How a Nanobody Meets a Helix That Is Both Oily and Acidic

How does one small protein hold a surface that is greasy in one place and negatively charged right beside it? Oily side chains want oily neighbors and no water; acidic ones want a positive charge or a hydrogen bond. The target is a bacterial HMA domain-containing protein, of a family best known for binding metal ions, and the binder is a nanobody, which reaches it mainly with three loops, CDR1, CDR2 and CDR3. Every structure here, and every gain, loss or tie, is a computed estimate, not a measurement.

The target sequence: MDIPTLRVRGMHCAACVALITMELDDAGLLAEVSSVALAGNNEGILTLKSDDAAARDRVQAVINALDGYTVHT
The starting nanobody: QVQLVETGGGSVQAGDSLTLSCAASERISSMKYLGWYRQVPGKEREPVAALYTRSGITNYADSVEGRFTISRDNAKNTMYLRMSSLKPEDTAVYYCAAARRPSPHEIKWYWGQGTQVTVSS

Here is the predicted structure of the unmutated complex.
Amino acid sequence: MDIPTLRVRGMHCAACVALITMELDDAGLLAEVSSVALAGNNEGILTLKSDDAAARDRVQAVINALDGYTVHT
Amino acid sequence: QVQLVETGGGSVQAGDSLTLSCAASERISSMKYLGWYRQVPGKEREPVAALYTRSGITNYADSVEGRFTISRDNAKNTMYLRMSSLKPEDTAVYYCAAARRPSPHEIKWYWGQGTQVTVSS
């Protein structure tokens, strides 16, 4: 129940999932990520492997730097 | 322009194995992403397998986990999808995909034309 997740606005298709995941891999952060999935309604859910706040902040920063995607809380 | 060409599709029986190949016209070692998708008529194309090339991490759809394996051979400029324990539900047109980042602000996606896989019970 306390699995850390990020909600990502802008994710609407399988290519969006691959793009987000590839950007995290390019940044060396993919090992911190358990899953990236579409949640419907132009949103996705990214699940982290741990509740490490530094890892979460780095993942959030990468996603927020991409045109058309926003992590929201 | 990178071209991707799938081969290896065909008709098989449930429980059989089949390996798809995807040959690239340029070096796949420069790609950031390699993947396989499939599509049943009337449905959206769905992801099957992905290989993220910096880390080497692979991801699979739940429905194929443990049965399918994505791999690559950079020397042959070819990626593969090894499919085992095939089920009728795996019947689809399979597409390979790749992505490259030619500049910091640009991502280019490439898709194959597709190859049919048919699994009979």
């Amino acid at each position: 129940m306390d699995i850390p997740t990020l909600r990502v606005r802008g994710m609407h298709c399988a290519a969006c999932v691959a793009l987000i995941t590839m950007e995290l891999d390019d940044a060396g952060l993919l090992a911190e990520v358990s899953s990236v999935a579409l949640a419907g309604n132009n949103e996705g859910i990214l699940t982290l492997k741990s509740d490490d706040a530094a890892a979460r902040d780095r993942v959030q920063a990468v996603i927020n730097a991409l045109d058309g995607y926003t992590v929201h809380t | 322009q990178v071209q991707l060409v799938e081969t290896g599709g065909g008709s098989v029986q449930a429980g059989d194995s089949l390996t798809l190949s995807c040959a690239a016209s340029e070096r796949i070692s420069s790609m950031k992403y390699l993947g396989w998708y499939r599509q049943v008529p009337g449905k959206e194309r769905e992801p099957v397998a992905a290989l993220y090339t910096r880390s080497g991490i692979t991801n699979y759809a739940d429905s194929v986990e443990g049965r399918f394996t994505i791999s690559r051979d950079n020397a042959k400029n070819t990626m593969y999808l090894r499919m085992s324990s095939l089920k009728p539900e795996d019947t689809a047109v399979y597409y390979c995909a790749a992505a490259r980042r030619p500049s910091p602000h640009e991502i280019k996606w490439y898709w194959g034309q597709g190859t049919q896989v048919t699994v009979s019970s």

Residues are counted straight along each chain, not by an antibody scheme. On the target, Ala18, Leu19 and Met22 form an oily helical patch, with Glu23, Asp25 and Asp26 close by and Leu30 beyond. On the binder, Tyr33 (CDR1), Tyr52 (CDR2), and Ile107 and Trp109 (CDR3) cover the oily part, while Lys32 and Arg101 form salt bridges with the acids. We make edits step by step, and only a design predicted to beat the working design replaces it.

What happens if the CDR2 serine loses its side chain and the CDR3 tryptophan shrinks, p.Ser55Gly + p.Trp109Thr? Predicted binding is much weaker. In the working design, binder Ser55 hydrogen-bonds to target Asp25 through both backbone and side chain, and Trp109 lies against Ala18 and Leu19. Glycine has no side chain to offer Asp25, and threonine is far smaller than tryptophan, which probably hurts, but the two losses can't be separated. The variant's own pose is too uncertain to read.

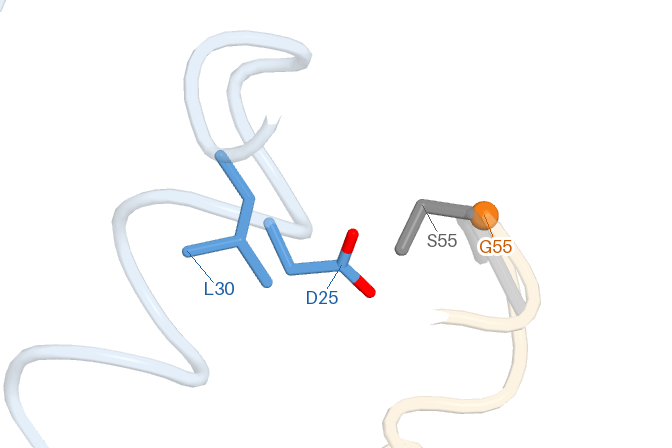
The edit p.Ser55Gly near target Asp25 and Leu30, with the old side chain gray, the new one orange and the target's residues blue. These views use one predicted model apiece and draw its polar contacts as dashes; the text counts only contacts that most of the models share.

Would a positive charge in CDR3 suit this acidic neighborhood, as in p.Glu106Lys? The calculation disfavors it: predicted binding is weaker. Neither the old glutamate nor the new lysine keeps a steady contact with the target. The one change seen is elsewhere, where binder Tyr33 no longer packs against target Ala18. Why a residue so far from contact should cause that, the contacts don't say.

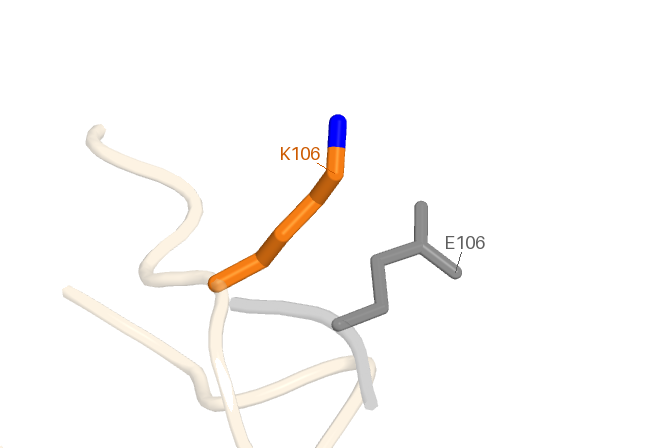
The edit p.Glu106Lys, with no target residue close enough to be drawn.

What if CDR1 trades its tyrosine for an acid while CDR3 loses a methyl group, p.Tyr33Asp + p.Ala99Gly? The pair is computed to be strongly unfavorable. Tyr33 rests on target Ala18 and Met22, and Ala99 only grazes Met22. Aspartate is small and charged, likely a poor partner for that oily pair, though glycine's share of the loss stays unknown. No dependable new pose emerges.

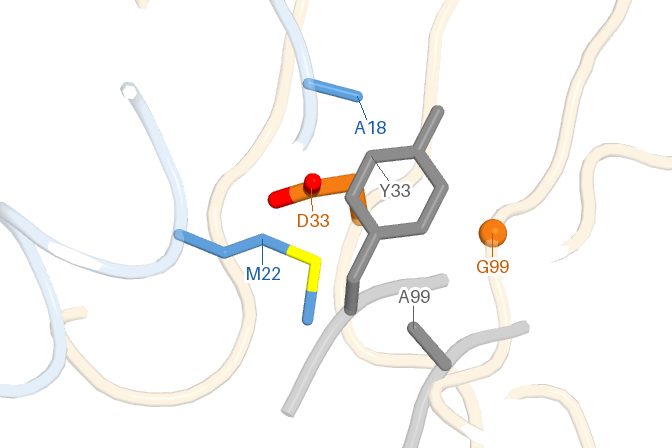
The edit p.Tyr33Asp + p.Ala99Gly beside target Ala18 and Met22.

How much does the isoleucine in CDR3 matter, if p.Ile107Gly removes its side chain? There is a predicted loss, plain rather than drastic. Ile107 covers target Leu19 and Met22; Gly107 has no steady contact with either. Binder Ala99 now packs against Met22, but that small methyl group apparently doesn't make up for the missing oily bulk.

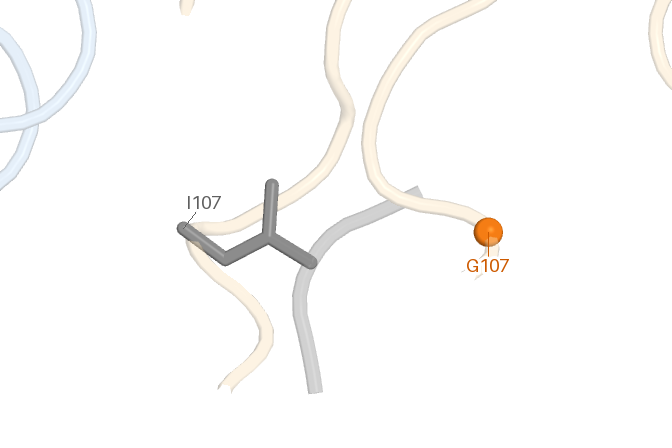
The edit p.Ile107Gly, with no target residue close enough to be drawn.

And a histidine that has no steady contact with the target, what does p.His105Gly do to it? Almost nothing: predicted binding is about the same, and the working design is kept. Gly105 just grazes target Glu23, while Ala99 gains a contact with Met22 and Trp109 one with Ala15. The likely reading is that His105 contributes little here, and that these small extra contacts are worth little too.

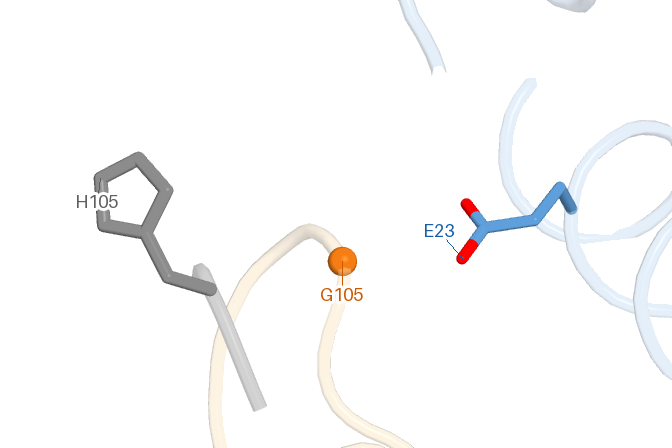
The edit p.His105Gly near target Glu23.

Back in CDR2, can two neighboring polar residues turn oily, p.Arg54Leu + p.Ser55Met? Predicted binding falls sharply. Arg54 packs along target Asp25 and Asp26 and bonds to Asp25 through its backbone; Ser55 bonds to Asp25 through backbone and side chain. Leucine and methionine can't offer an acid a charge or a side-chain hydrogen bond, which may explain the fall. Which edit costs more isn't shown, and the new pose can't be trusted.

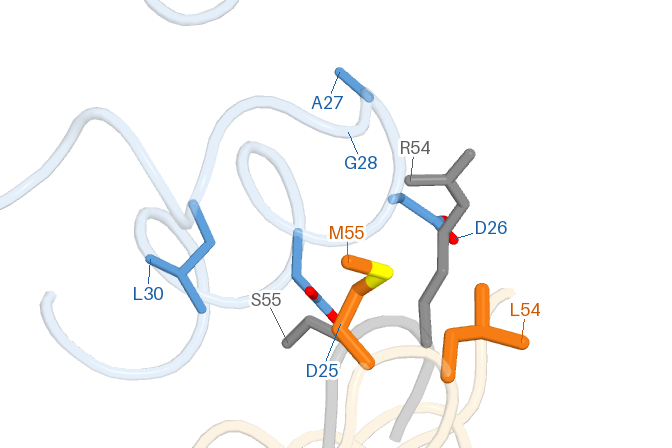
The edit p.Arg54Leu + p.Ser55Met around target Asp25, Asp26, Ala27, Gly28 and Leu30.

Now consider the CDR2 tyrosine: what follows from p.Tyr52Glu + p.Ile57Leu? A large predicted loss. Tyr52 touches target Thr21, Met22, Asp25 and Leu30, and Ile57 packs on Leu30. Leucine resembles isoleucine, while glutamate brings a negative charge close to Asp25, so the glutamate is the likelier culprit. That is inference, since the two were changed together and no reliable pose shows the result.

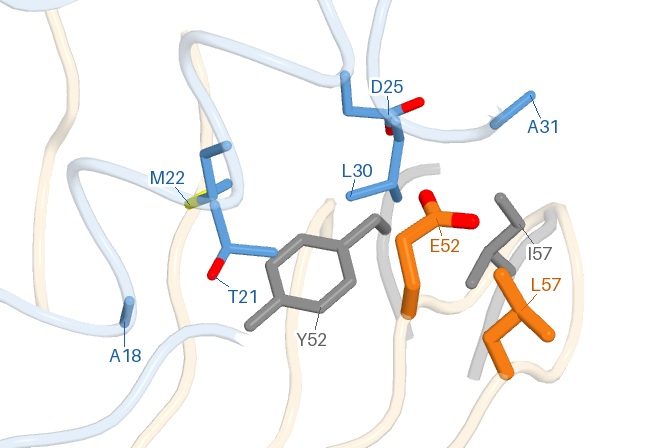
The edit p.Tyr52Glu + p.Ile57Leu near target Ala18, Thr21, Met22, Asp25, Leu30 and Ala31.

Perhaps the charge is the only trouble, so what of a neutral polar chain, p.Tyr52Gln + p.Ala99Thr? This too is strongly disfavored by the calculation. Glutamine has no charge to repel Asp25, but it also lacks the aromatic ring that spans Met22 and Leu30, a plausible reason for the loss. Threonine at 99, beside Met22, may add to it. The variant's contacts remain unresolved.

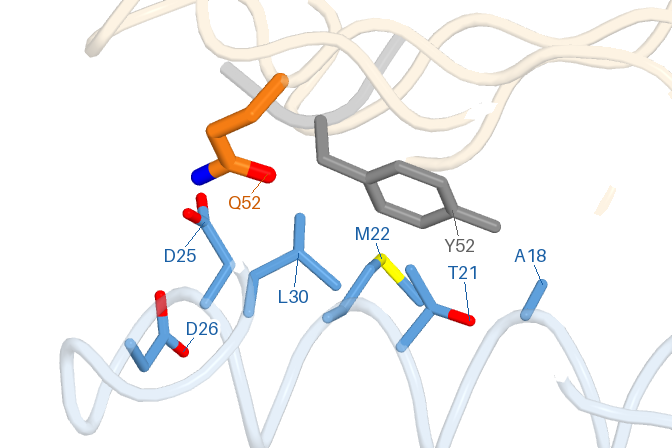
The edit p.Tyr52Gln by target Ala18, Thr21, Met22, Asp25, Asp26 and Leu30.

Then is oiliness enough at this position, if p.Tyr52Ile is made alone? Predicted binding is again far weaker, and this time a single edit bears the whole loss. Isoleucine is oily but smaller than tyrosine and has neither ring nor hydroxyl. It probably can't serve Thr21, Met22, Asp25 and Leu30 together, though the modelled pose is too unsettled to show which contacts go.

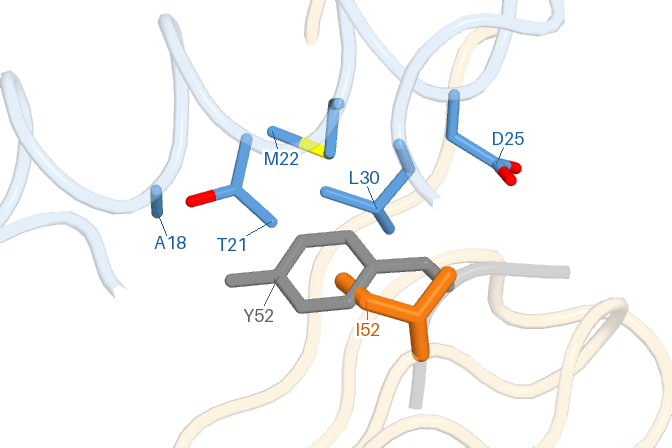
The edit p.Tyr52Ile against target Thr21, Met22, Asp25 and Leu30, with Ala18 nearby.

Could asparagine, which is polar and able to hydrogen-bond, stand in twice in CDR2, p.Thr53Asn + p.Ser55Asn? The calculation says no, by a wide margin. Thr53 only brushes target Asp25, whereas Ser55 is bonded to it twice over. Asparagine keeps the polarity but is larger than serine, so size may matter at 55 as well as chemistry. The pair was changed together, and its pose is unclear.

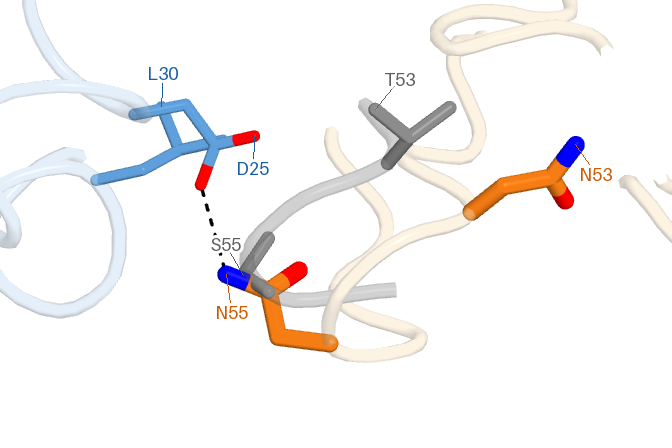
The edit p.Thr53Asn + p.Ser55Asn near target Asp25 and Leu30.

What if Ser55 is left alone and its neighbors change, p.Arg54Leu + p.Ile57Met? Predicted binding is weaker, though the drop is not among the largest. Leu54 keeps the backbone hydrogen bond to target Asp25 but no longer packs on Asp26, and Met57 still covers Leu30. Some new contacts appear, including Tyr52 with Ala18, yet they don't rescue the design. Losing arginine's positive charge beside two acids is a reasonable suspect.

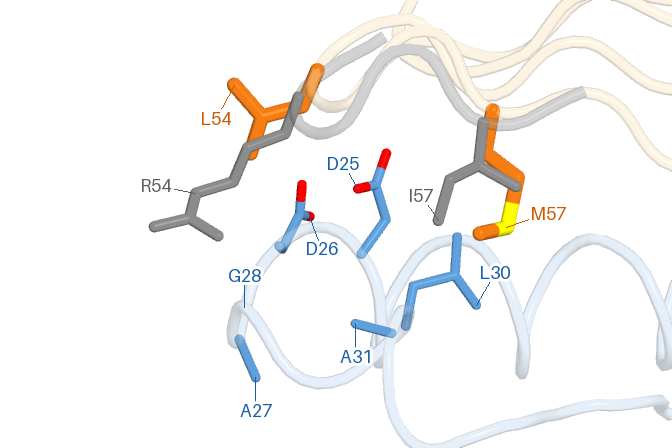
The edit p.Arg54Leu + p.Ile57Met around target Asp25, Asp26, Ala27, Gly28, Leu30 and Ala31.

With acids so near, might a lysine serve in CDR1, p.Tyr33Lys + p.Ser55Val? Predicted binding is much weaker. Tyr33 sits on Ala18 and Met22, which are oily, and lysine swaps its aromatic ring for a charge. Valine, for its part, has no polar group for Asp25. Either could be to blame, and the model gives no firm pose to decide between them.

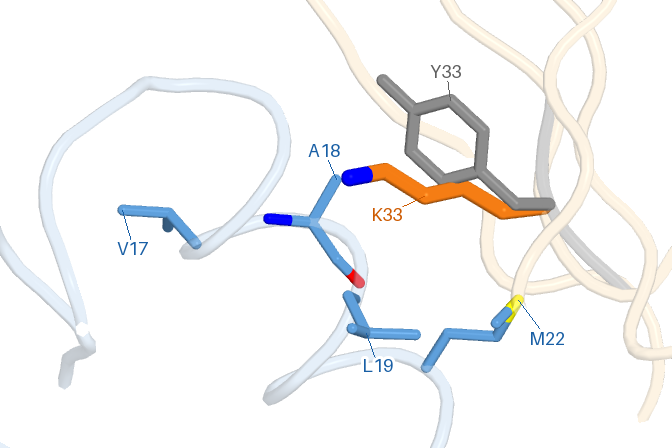
The edit p.Tyr33Lys near target Val17, Ala18, Leu19 and Met22.

What do the arginine and the tryptophan of CDR3 bring, if p.Arg101Met + p.Trp109Ser removes both? The edit is computed to be unfavorable, by a plain margin. Arg101 forms salt bridges with target Glu23 and Asp26; methionine has no charge to do so. Trp109 covers Ala18 and Leu19, and serine is small and polar. Both changes look costly on paper, but their shares are unknown and the new contacts can't be read.

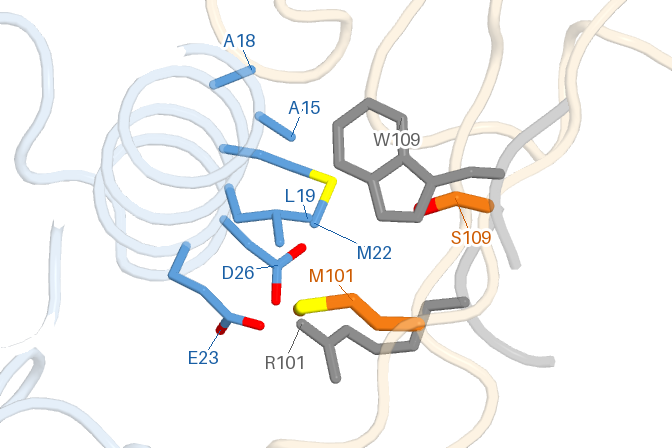
The edit p.Arg101Met + p.Trp109Ser near target Ala15, Ala18, Leu19, Met22, Glu23 and Asp26.

If isoleucine is too short at 52, is a longer, flexible oily chain better, p.Tyr52Met? Predicted binding still drops, though less steeply than with isoleucine. Methionine's reach may recover part of what tyrosine does over Met22 and Leu30, but it has no aromatic ring or hydroxyl. With no dependable pose, that stays a guess.

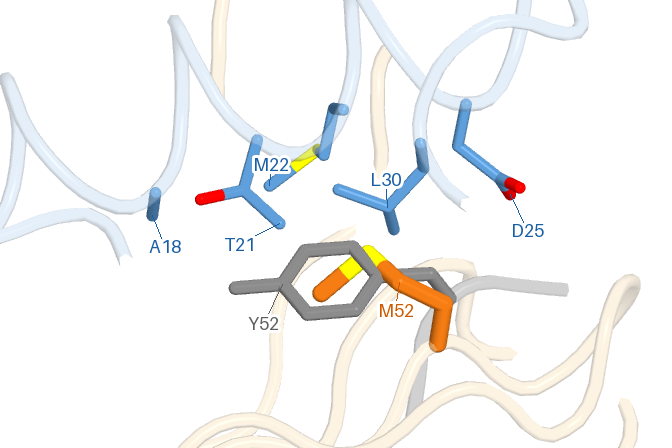
The edit p.Tyr52Met beside target Ala18, Thr21, Met22, Asp25 and Leu30.

At the far edge of CDR2, what does a long, charged chain do, in p.Ile57Arg + p.Glu106Lys? Predicted binding is stronger, and both edits enter the working design. Arg57 still packs on target Leu30, and its side chain now hydrogen-bonds to the backbone of Leu30, Val33 and Ser34, despite lying near the like-charged Lys49. Lys106 again makes no steady contact, and alone it was disfavored, so Arg57 is the likelier source of the gain.

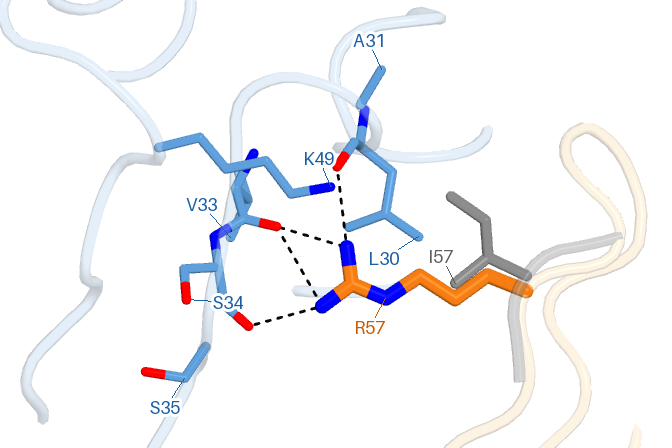
The edit p.Ile57Arg near target Leu30, Ala31, Val33, Ser34, Ser35 and Lys49.

Can residues that don't steadily touch the target still matter, as in p.Arg100Leu + p.Ser103Tyr? The pair is favored by the calculation and joins the working design. Neither Leu100 nor Tyr103 gains a steady contact. The one difference seen is that binder Arg54 now also packs on target Gly28. The edits may act through the shape of CDR3, but the contacts neither prove this nor divide the credit.

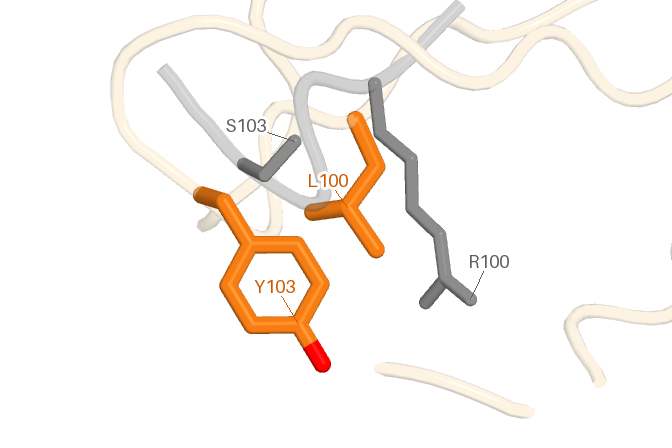
The edit p.Arg100Leu + p.Ser103Tyr, with no target residue close enough to be drawn.

Does Arg54 need its length, if p.Arg54Ser + p.Asn59Pro shortens it and stiffens the chain nearby? Predicted binding drops steeply. Ser54 keeps the backbone bond to target Asp25 and gains a hydrogen bond to Asp26, but the packing on Asp26 and Gly28 goes. Elsewhere, Thr53 loses its backbone bond to Asp25, and Arg57 its bond to Val33. Serine's lack of size and charge may contribute, and so may proline's rigidity; the pair can't be untangled.

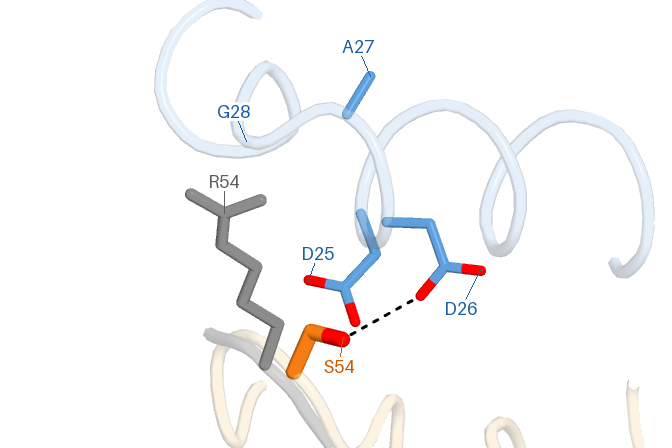
The edit p.Arg54Ser around target Asp25, Asp26, Ala27 and Gly28.

Ala99 only grazes Met22, so what does a bigger oily chain do there, p.Ala99Ile? There is a predicted gain, and the edit is carried forward. Ile99 packs firmly on target Met22. Its neighbors rearrange: Ile107 keeps Leu19 but gives up Met22, and Trp109 trades Leu19 for Ala15. More oily surface against Met22 is the probable benefit.

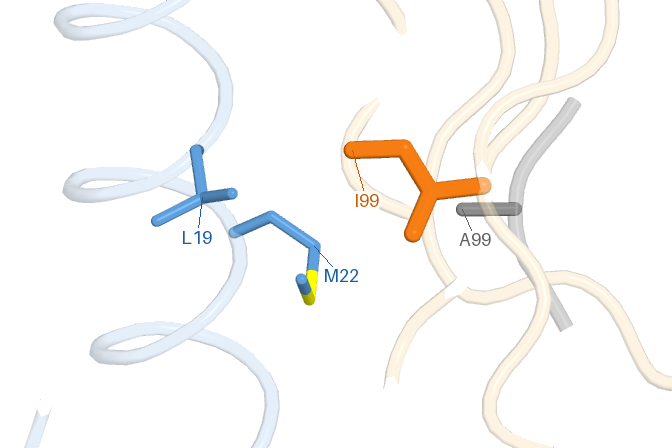
The edit p.Ala99Ile near target Leu19 and Met22.

Is it bulk or oiliness that counts at 99, if p.Ile99Lys keeps a long chain but adds a charge? Predicted binding becomes far weaker, and the isoleucine stays. Lysine is no shorter, so size alone doesn't satisfy this spot; a charge set against oily Met22 probably costs more than nearby Glu23 can repay. The variant's pose is not clear enough to confirm it.

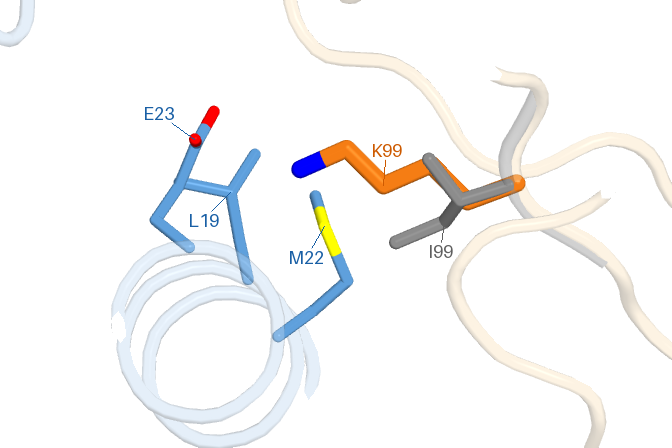
The edit p.Ile99Lys near target Leu19, Met22 and Glu23.

The best design overall is therefore the working design carrying p.Ile57Arg, p.Arg100Leu, p.Ser103Tyr, p.Glu106Lys and p.Ala99Ile, with predicted binding much stronger than at the start.

The final nanobody: QVQLVETGGGSVQAGDSLTLSCAASERISSMKYLGWYRQVPGKEREPVAALYTRSGRTNYADSVEGRFTISRDNAKNTMYLRMSSLKPEDTAVYYCAAILRPYPHKIKWYWGQGTQVTVSS

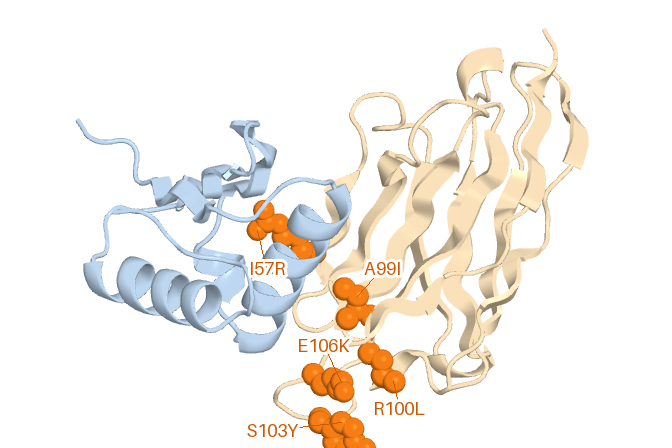
The whole final complex, with the target pale blue, the binder pale orange and the side chains that differ from the start as orange spheres.

So what does this target want from a binder? Over the oily patch, the predictions favor an aromatic ring at binder position 52, where glutamate, glutamine, isoleucine and methionine all fare worse, the last two when tested alone. Tyrosine is also the safer choice at 33, though its replacements, aspartate and lysine, were only tried alongside other edits. Position 99 favors an oily chain larger than alanine and rejects lysine, while 107 needs oily bulk rather than glycine. Trp109 appears useful, but it was never changed alone.

Toward the acids, the predictions favor keeping Ser55 by Asp25, since glycine, methionine, asparagine and valine all accompany large losses, each with a partner edit. Arg54 and Arg101 suit Asp25, Asp26 and Glu23 by charge, with the same caution about paired edits. Lys32, which pairs with Asp26, and Pro47, which sits on Ala14, were never tested. At 57, a long chain that can both cover Leu30 and hydrogen-bond to the backbone beyond it looks best. What to avoid, then, is a charge pressed against Met22, a negative charge near Asp25, and small residues where oily cover is needed. Positions 100, 103 and 106 are a reminder that residues without steady contact can still shift a prediction for reasons the contacts don't reveal.